# Fitting an antibody to the helices and loops of a bacterial helix-turn-helix protein

A surface that mixes acidic and basic side chains with small hydrophobic patches and exposed backbone asks several kinds of chemistry of one binder. This was the problem posed to an antibody Fv by a bacterial helix-turn-helix domain-containing protein. All structures and binding changes described here are computational predictions, not experimental observations.

Target sequence: EEEAVTLRSLRRRAGVLMREAAEALGVGTSTYCDVETRRQRLPKRWIPILSERFGVTSDDLHRLPDERSPKKEGGGAPE

Starting antibody: VH: EVQLVQSGAEVKKPGASVKVSCKASGFTSTAYTTHWVRQRPGQGLEWIGWIWSSSGRTMFDPKFQGKARITVDASISTAYLELSRLRSDDTAVYYCSRSMLKYWGQGTLVTVSS VL: AVVMTQTPLSLPVTLGQPASISCKSSQSLLYGGVRLSFNWFQQRPGQSPKRLIYLISKLDSGVPDRFSGSGSGTDFTLKISRVEAEDLGVYYCWQLMYGQSTFGQGTKLEIK

Structure prediction before any mutation:
Amino acid sequence: EEEAVTLRSLRRRAGVLMREAAEALGVGTSTYCDVETRRQRLPKRWIPILSERFGVTSDDLHRLPDERSPKKEGGGAPE
Amino acid sequence: EVQLVQSGAEVKKPGASVKVSCKASGFTSTAYTTHWVRQRPGQGLEWIGWIWSSSGRTMFDPKFQGKARITVDASISTAYLELSRLRSDDTAVYYCSRSMLKYWGQGTLVTVSS
Amino acid sequence: AVVMTQTPLSLPVTLGQPASISCKSSQSLLYGGVRLSFNWFQQRPGQSPKRLIYLISKLDSGVPDRFSGSGSGTDFTLKISRVEAEDLGVYYCWQLMYGQSTFGQGTKLEIK
């Protein structure tokens, strides 16, 4: 049971894997993951597709917290 | 213009198995969930399960777990429902459906009688 | 499993009059204020089911605007503002939760 409603919790409730969500959107899995972990904002063009695939209304998707989680400053080079 | 065309009617004896096909035609063929739904004579709709086309992952109503098997051959855009150890009360029309049940096949009558 | 209970199971109506069908879910279809998937289907005699309404209240393309859906939580309603002869058939509610779905028992719309 998730403490807060997030894009991740909605995907999991729909029984959808990250790779499957990415495929439905026509993007790479890493691109989808960046949005789900809030490294990037949820693109508005994704909302109709995610609404259908996750079985939730577009209005409710628009209401999700959309604050970006900034990368750690000085955390070193990726990889 | 997605179209779902199912295989023809089947007559089976108790204890046999049956495999119903559902071929999709259309232009967009990315990730889809195909659902299977049963309707026994004079009765309502019963959800059986789904399969995610690209991953092959399935989900079933518990009463069909172990009874039904759902598979997909993505190369020919065809999903299959296999029912094992048929009984007379498995006599029904079986429907496939896609896009959160927006599109439906024409149904396949499976008759199980001795 | 989520049980969907429709009332009434049989609904006789006069053409041109309104009709209303109720569906109650055994578990709330709200998750943290987010409305989960709920659809209405029509099945005319001898035909495959047809989706009328998806996501509680959105009409599918080609569905006449005399049909409307509403509800939240556990209580959902399908309304037909003026019944026409072509509306004869059985209506089903449906939900999806945790990848599992169930239908209601059906409501047979009968035209007097």

Residues are numbered sequentially along each chain, without an antibody numbering scheme. Initially, the heavy chain's second loop lay against target G15 to E23, while the light chain reached target V5 to R13 and G55 to D60. Each step modified the best design so far and was judged against it.

## Step 1: Light-chain V34N

The predicted effect of light-chain V34N was negative. Valine had rested against target L10, V56 and D60, whereas asparagine found no lasting partner, and neighboring light-chain R35 lost its hydrogen bond to target T57. A polar amide probably suited this largely hydrophobic patch poorly.

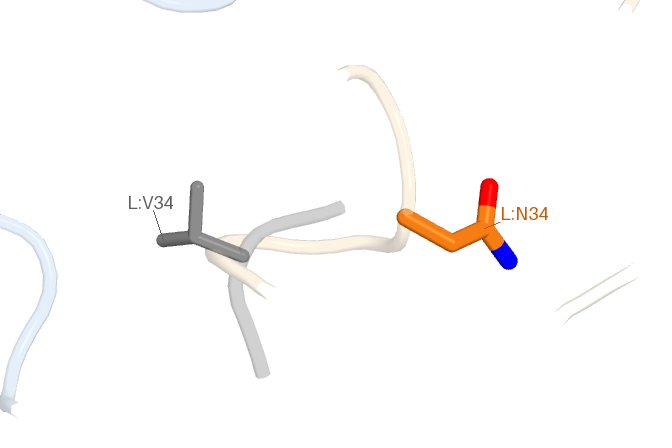
Light-chain V34N, with no target residue near enough to draw; close-ups show old side chains in gray, new ones in orange and target residues in blue. These views use one predicted model apiece and draw its polar contacts as dashes; the description keeps to bonds found in a majority of the models.

## Step 2: Heavy-chain Y32S, light-chain S37R + G99R

Heavy-chain Y32S with light-chain S37R + G99R was computed to be unfavorable. Light-chain R99 settled against target G15, but R37 lacked serine's backbone hydrogen bond to target G55, and light-chain Y98 lost one to target R13. Heavy-chain position 32 stayed marginal. The lost bonds may have outweighed the added packing.

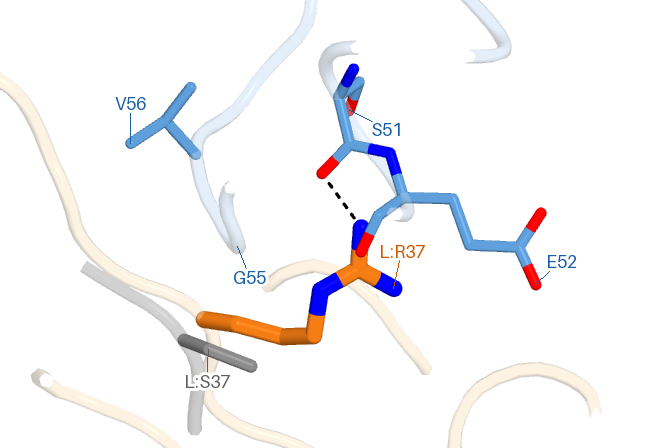
Light-chain S37R beside target S51, E52, G55 and V56.

## Step 3: Heavy-chain S55V, light-chain L36I + S37R

Combining heavy-chain S55V with light-chain L36I + S37R was predicted to be severely damaging. No reliable binding arrangement emerged. Valine lacked the hydroxyl that had bonded to target E20, and both light-chain substitutions reshaped the loop beside target G55; any of these could have contributed.

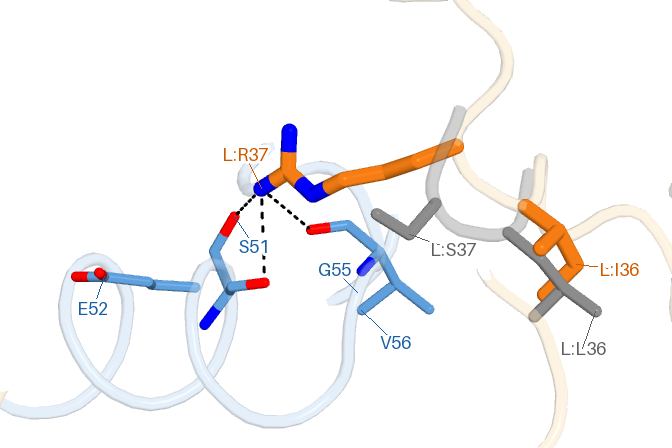
Light-chain L36I + S37R near target E52, G55 and V56.

## Step 4: Heavy-chain A31Q + W52Y + R57M

Heavy-chain A31Q + W52Y + R57M had a strongly negative predicted effect, leaving the complex's geometry uncertain. Originally, A31 had touched target E23, W52 had covered target V16 and E20, and R57 had formed a salt bridge with that glutamate. Neutral methionine could not preserve the bridge, one plausible cause.

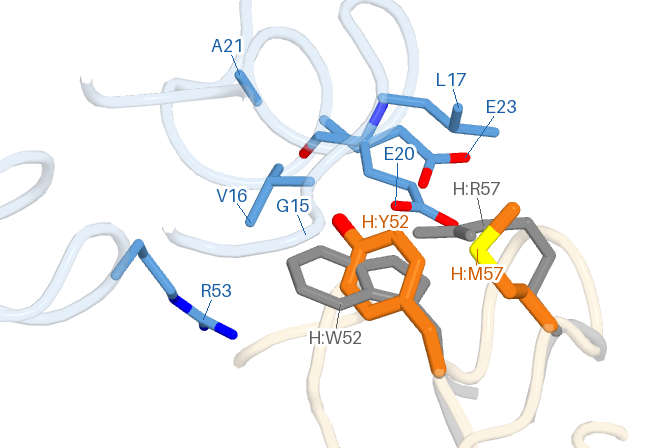
Heavy-chain W52Y + R57M, overlaid on the earlier complex near target V16, L17 and E20.

## Step 5: Heavy-chain A31E + W52K, light-chain L55T

Heavy-chain A31E + W52K with light-chain L55T was computed to be unfavorable. The new glutamate approached target E20 and E23, inviting repulsion. Lysine kept tryptophan's contact with target E20 but lost V16, while threonine exchanged leucine's contacts with target G55 and V56 for T57.

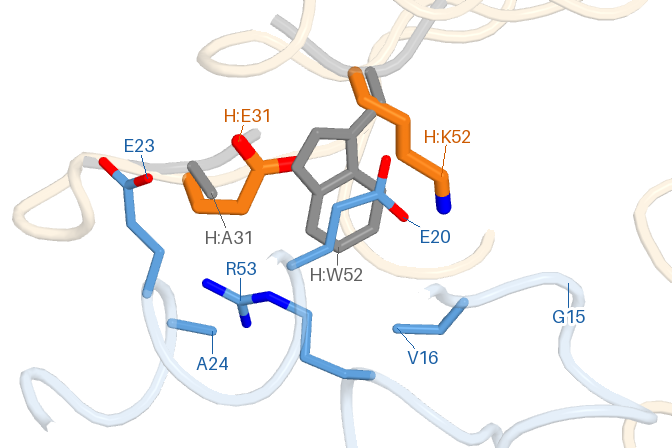
Heavy-chain A31E + W52K beside target V16, E20 and E23.

## Step 6: Light-chain Y31F

Light-chain Y31F was predicted to be tolerated, with essentially no change. Phenylalanine lost the hydrogen bond to target S9 but retained packing against V5, S9, L10 and R13, and also reached E3. The ring apparently mattered more than its hydroxyl. Tyrosine was kept.

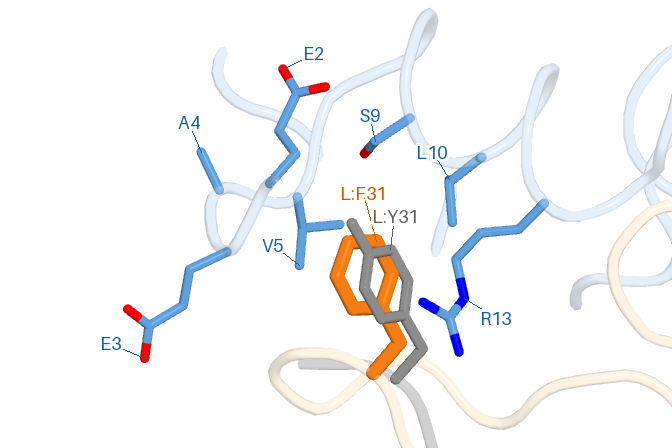
Light-chain Y31F among target E3, V5, S9, L10 and R13.

## Step 7: Light-chain G99R

On its own, light-chain G99R was predicted to be advantageous, and it was carried forward. Glycine had only grazed the target's R13 to G15 turn; arginine lay against A14 and G15, probably helping by covering it. Elsewhere, heavy-chain M100 reached target E52, while light-chain L55 lost its packing. The setback in step 2 thus seemed to involve the accompanying substitutions.

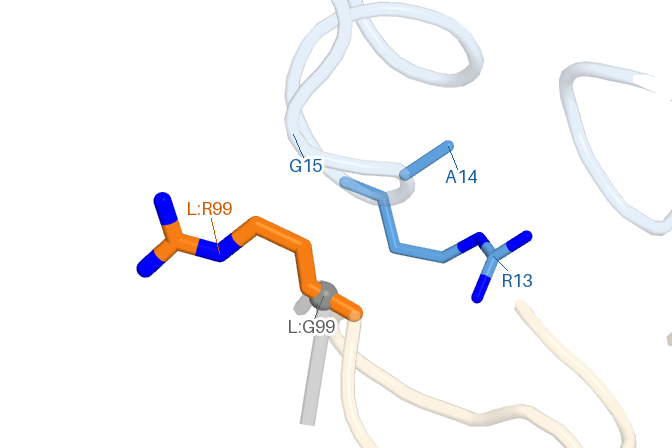
Light-chain G99R beside target R13, A14 and G15.

## Step 8: Heavy-chain Y32S + S55D + S99N

The predicted effect of heavy-chain Y32S + S55D + S99N was strongly negative. No dependable complex was obtained. Y32 and S99 had made only glancing contacts, but S55 had hydrogen-bonded to target E20. Putting aspartate beside that carboxylate was a plausible, though unisolated, cause.

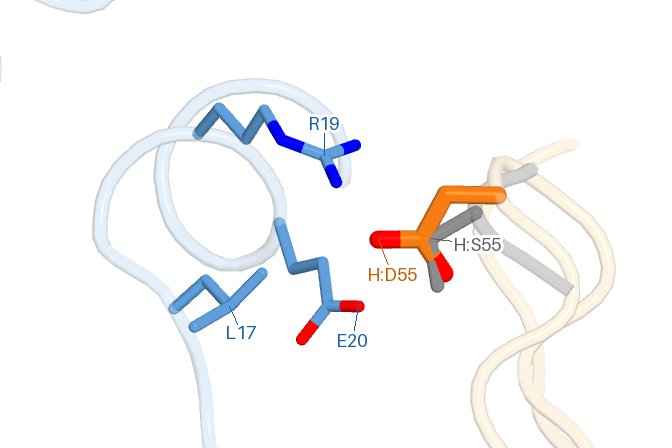
Heavy-chain S55D, overlaid on the earlier complex near target L17, R19 and E20.

## Step 9: Heavy-chain Y32H + S55K, light-chain R35N

Heavy-chain Y32H + S55K with light-chain R35N was computed to be unfavorable. The antibody bound in a different orientation, with histidine only brushing target E52. Lysine touched target E23 instead of bonding to E20, and asparagine lost arginine's links to target T57 and D60, including the salt bridge. Those interactions may have helped orient the Fv.

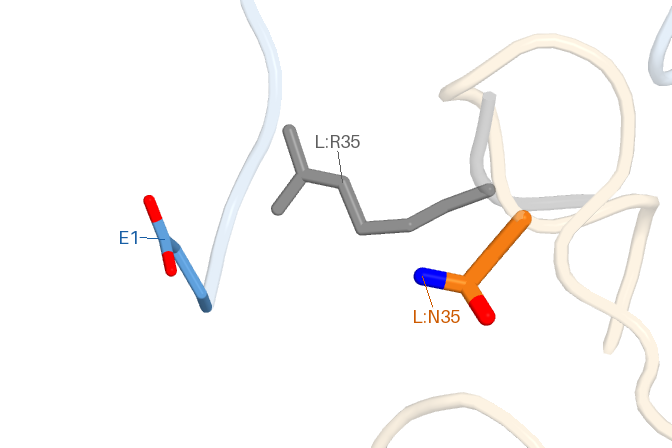
Light-chain R35N with target E1, the earlier antibody overlaid on the new complex.

## Step 10: Heavy-chain T30N + S53I, light-chain L55G

Heavy-chain T30N + S53I with light-chain L55G had a positive predicted effect, and all three were retained. Neither heavy-chain position held the target steadily before or after, and light-chain position 55 remained peripheral. New packing appeared elsewhere: heavy-chain A31 and Y32 against target A24 and E52, respectively, and light-chain R35 against target D60. The benefit may have been indirect, through loop positioning.

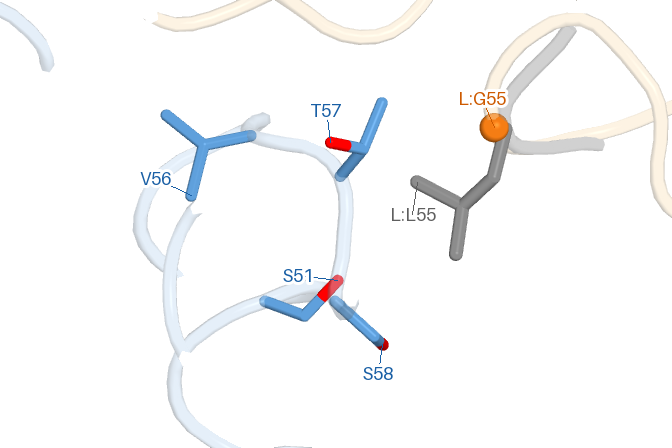
Light-chain L55G near target S51, V56, T57 and S58.

## Step 11: Light-chain Y31F + G55L + R99G

Light-chain Y31F + G55L + R99G was computed to be roughly neutral and was not adopted. Phenylalanine again preserved the ring's packing. Leucine regained contact with target G55 to T57, while glycine gave up arginine's hold on target G15 and the R12 backbone. Gains and losses may have canceled.

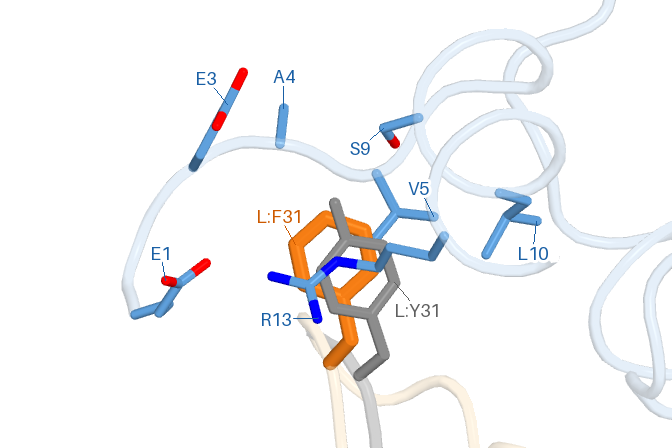
Light-chain Y31F beside target V5, S9, L10 and R13.

## Step 12: Heavy-chain T33K, light-chain G55H + L96N

Heavy-chain T33K with light-chain G55H + L96N was predicted to be advantageous, becoming the best design so far. All three positions had offered little or no contact. Now lysine hydrogen-bonded to the target A14 backbone, histidine bonded to target S51 and leaned on T57, and the backbones of light-chain N96 and M97 bonded to target R13. Together these bonds probably outweighed losses such as light-chain V34's contact with target L10.

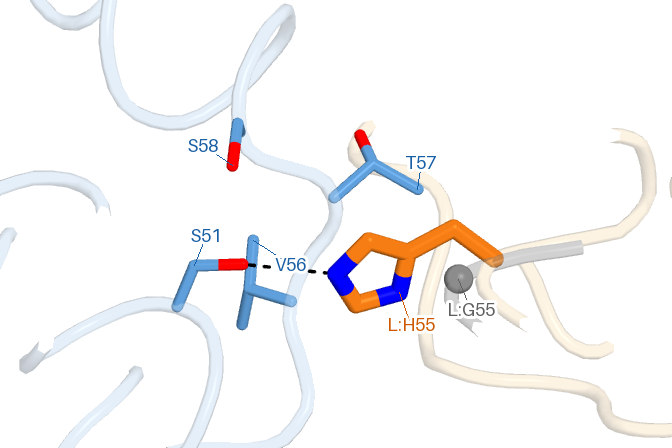
Light-chain G55H beside target S51, V56, T57 and S58.

## Step 13: Heavy-chain S54R, light-chain Y31Q + V34T

Heavy-chain S54R with light-chain Y31Q + V34T was computed to be highly unfavorable. The model found no convincing complex. Serine had hydrogen-bonded to target E23, and both light-chain residues had packed around target V5. Losing the aromatic ring and making its neighbor polar may have undermined that patch.

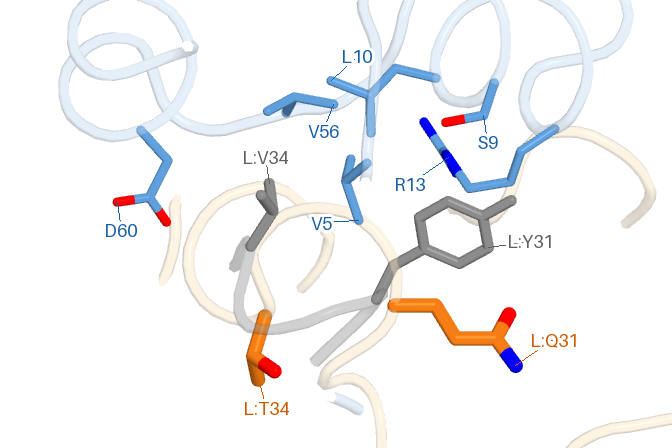
Light-chain Y31Q + V34T, overlaid on the earlier complex near target V5, L10, R13 and D60.

## Step 14: Heavy-chain R57K

For heavy-chain R57K, the predicted effect was negative. Lysine preserved the salt bridge to target E20 and the hydrogen bond to the G15 backbone, but lost the packing on L17. Heavy-chain K33 also released target A14. Charge alone seemed insufficient; arginine's longer, flat-ended side chain probably fitted better.

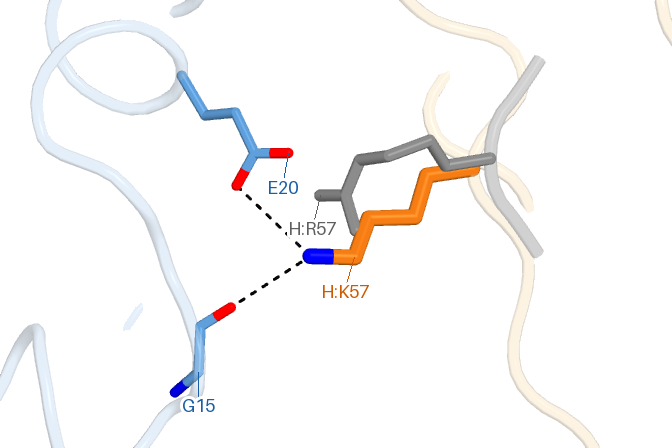
Heavy-chain R57K with target G15 and E20, the earlier antibody overlaid on the new complex.

## Step 15: Heavy-chain S54Y + S55R, light-chain L36Y

Heavy-chain S54Y + S55R with light-chain L36Y was predicted to be very damaging. Both serines' hydrogen bonds to the target's glutamates disappeared. The arginine paired with target E23 but approached positively charged R19, and light-chain Y36 bonded to target R13. These new bonds apparently could not compensate for rearranging the heavy-chain contacts.

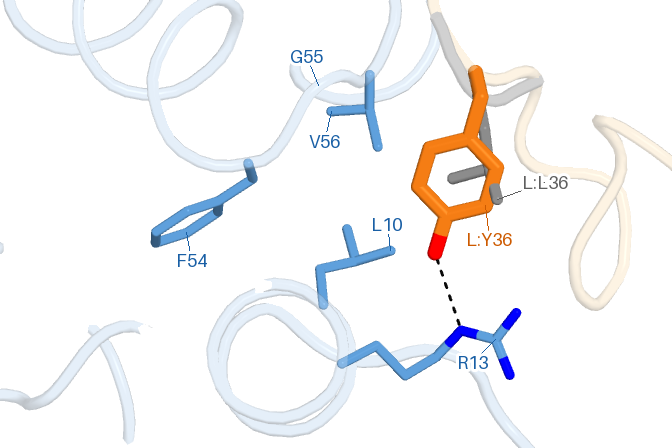
Light-chain L36Y among target L10, R13, G55 and V56.

## Step 16: Heavy-chain A31Y, light-chain V34F + S37H

Heavy-chain A31Y with light-chain V34F + S37H had a strongly negative predicted effect. Phenylalanine spread across target L10, V56 and L64, and histidine bonded to the target S51 backbone. However, tyrosine lost alanine's backbone bond to target R53, and step 12's bonds from heavy-chain K33 and light-chain N96 vanished. The added bulk may have displaced better interactions.

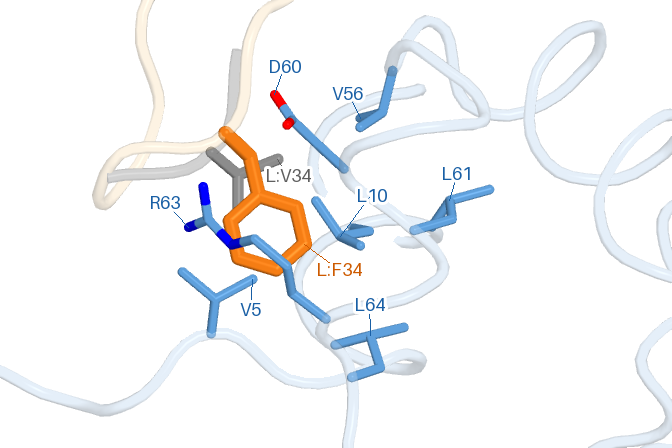
Light-chain V34F among target V5, L10, V56, D60 and L64.

## Step 17: Heavy-chain N30L

Heavy-chain N30L was computed to be unfavorable. Asparagine had only skimmed target E23, and leucine made no persistent contact, while light-chain V34 gained packing on target V56. These small differences did not explain the result.

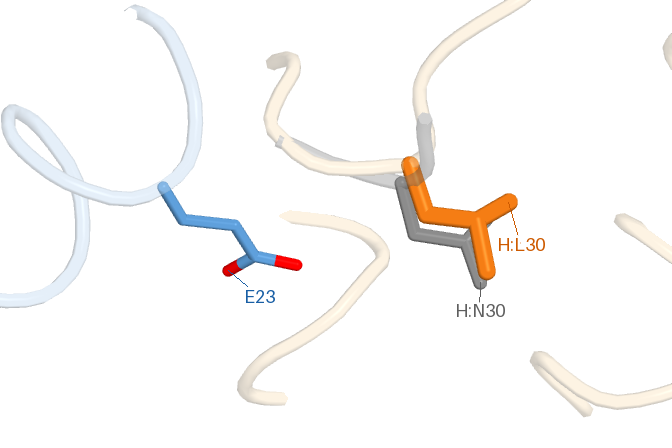
Heavy-chain N30L near target E23.

## Step 18: Heavy-chain S54N + R57L, light-chain L36M

Heavy-chain S54N + R57L with light-chain L36M was predicted to be severely damaging. Asparagine lost serine's bond to target E23, and leucine lost arginine's hold on target G15, L17 and E20. Light-chain position 36 shifted from target R13 to V56, and backbone bonds from light-chain positions 96, 97 and 99 to target R13 disappeared. Both chains thus lost likely anchors.

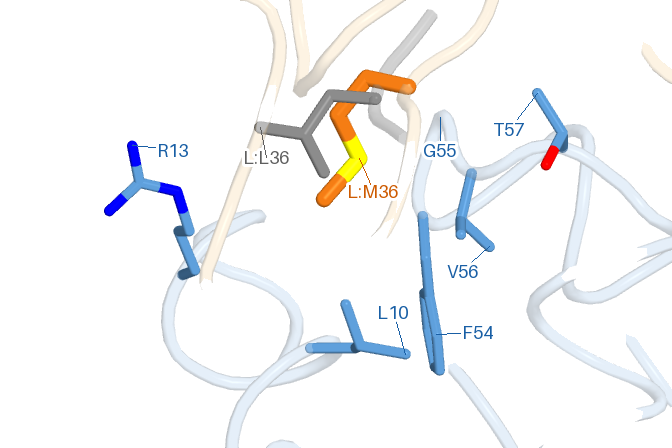
Light-chain L36M near target L10, R13, G55 and V56.

## What the target asks of a binder

The best design overall came from step 12 and was predicted to bind far better than the start, with a confidently modelled interface. It carried heavy-chain T30N + T33K + S53I and light-chain L55H + L96N + G99R.

Final antibody: VH: EVQLVQSGAEVKKPGASVKVSCKASGFTSNAYKTHWVRQRPGQGLEWIGWIWISSGRTMFDPKFQGKARITVDASISTAYLELSRLRSDDTAVYYCSRSMLKYWGQGTLVTVSS VL: AVVMTQTPLSLPVTLGQPASISCKSSQSLLYGGVRLSFNWFQQRPGQSPKRLIYHISKLDSGVPDRFSGSGSGTDFTLKISRVEAEDLGVYYCWQNMYRQSTFGQGTKLEIK

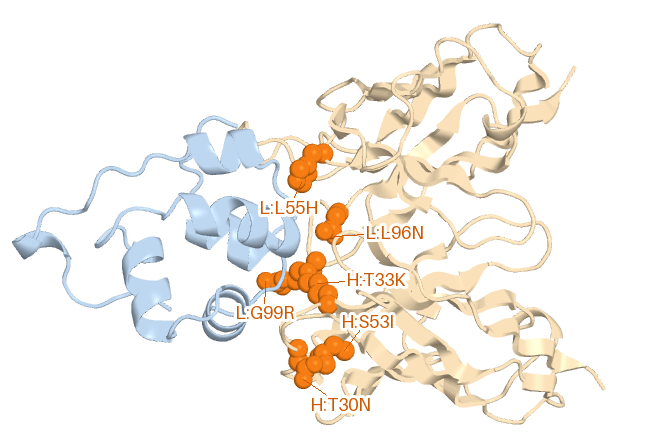
The final complex, with the target pale blue, the antibody pale orange and substituted side chains as orange spheres.

Around target E20 and E23, the predictions favored arginine at heavy-chain 57, even over lysine. Combined substitutions also suggested keeping heavy-chain W52, the small hydroxyls of S54 and S55, and compact A31.

Near target V5 and L10, they favored an aromatic ring at light-chain 31 and valine at 34, with light-chain R35 pairing with target D60 and S37 bonding to the target G55 backbone. The target's R13 to G15 turn accommodated arginine at light-chain 99, helpful alone although replaceable in one combination. Heavy-chain K33 and light-chain H55 and N96 added hydrogen bonds and were favored as a group.

The modelled results argued against acidic residues facing the target's glutamates, polar replacements for light-chain V34, and bulky side chains that gained contacts at the expense of established hydrogen bonds.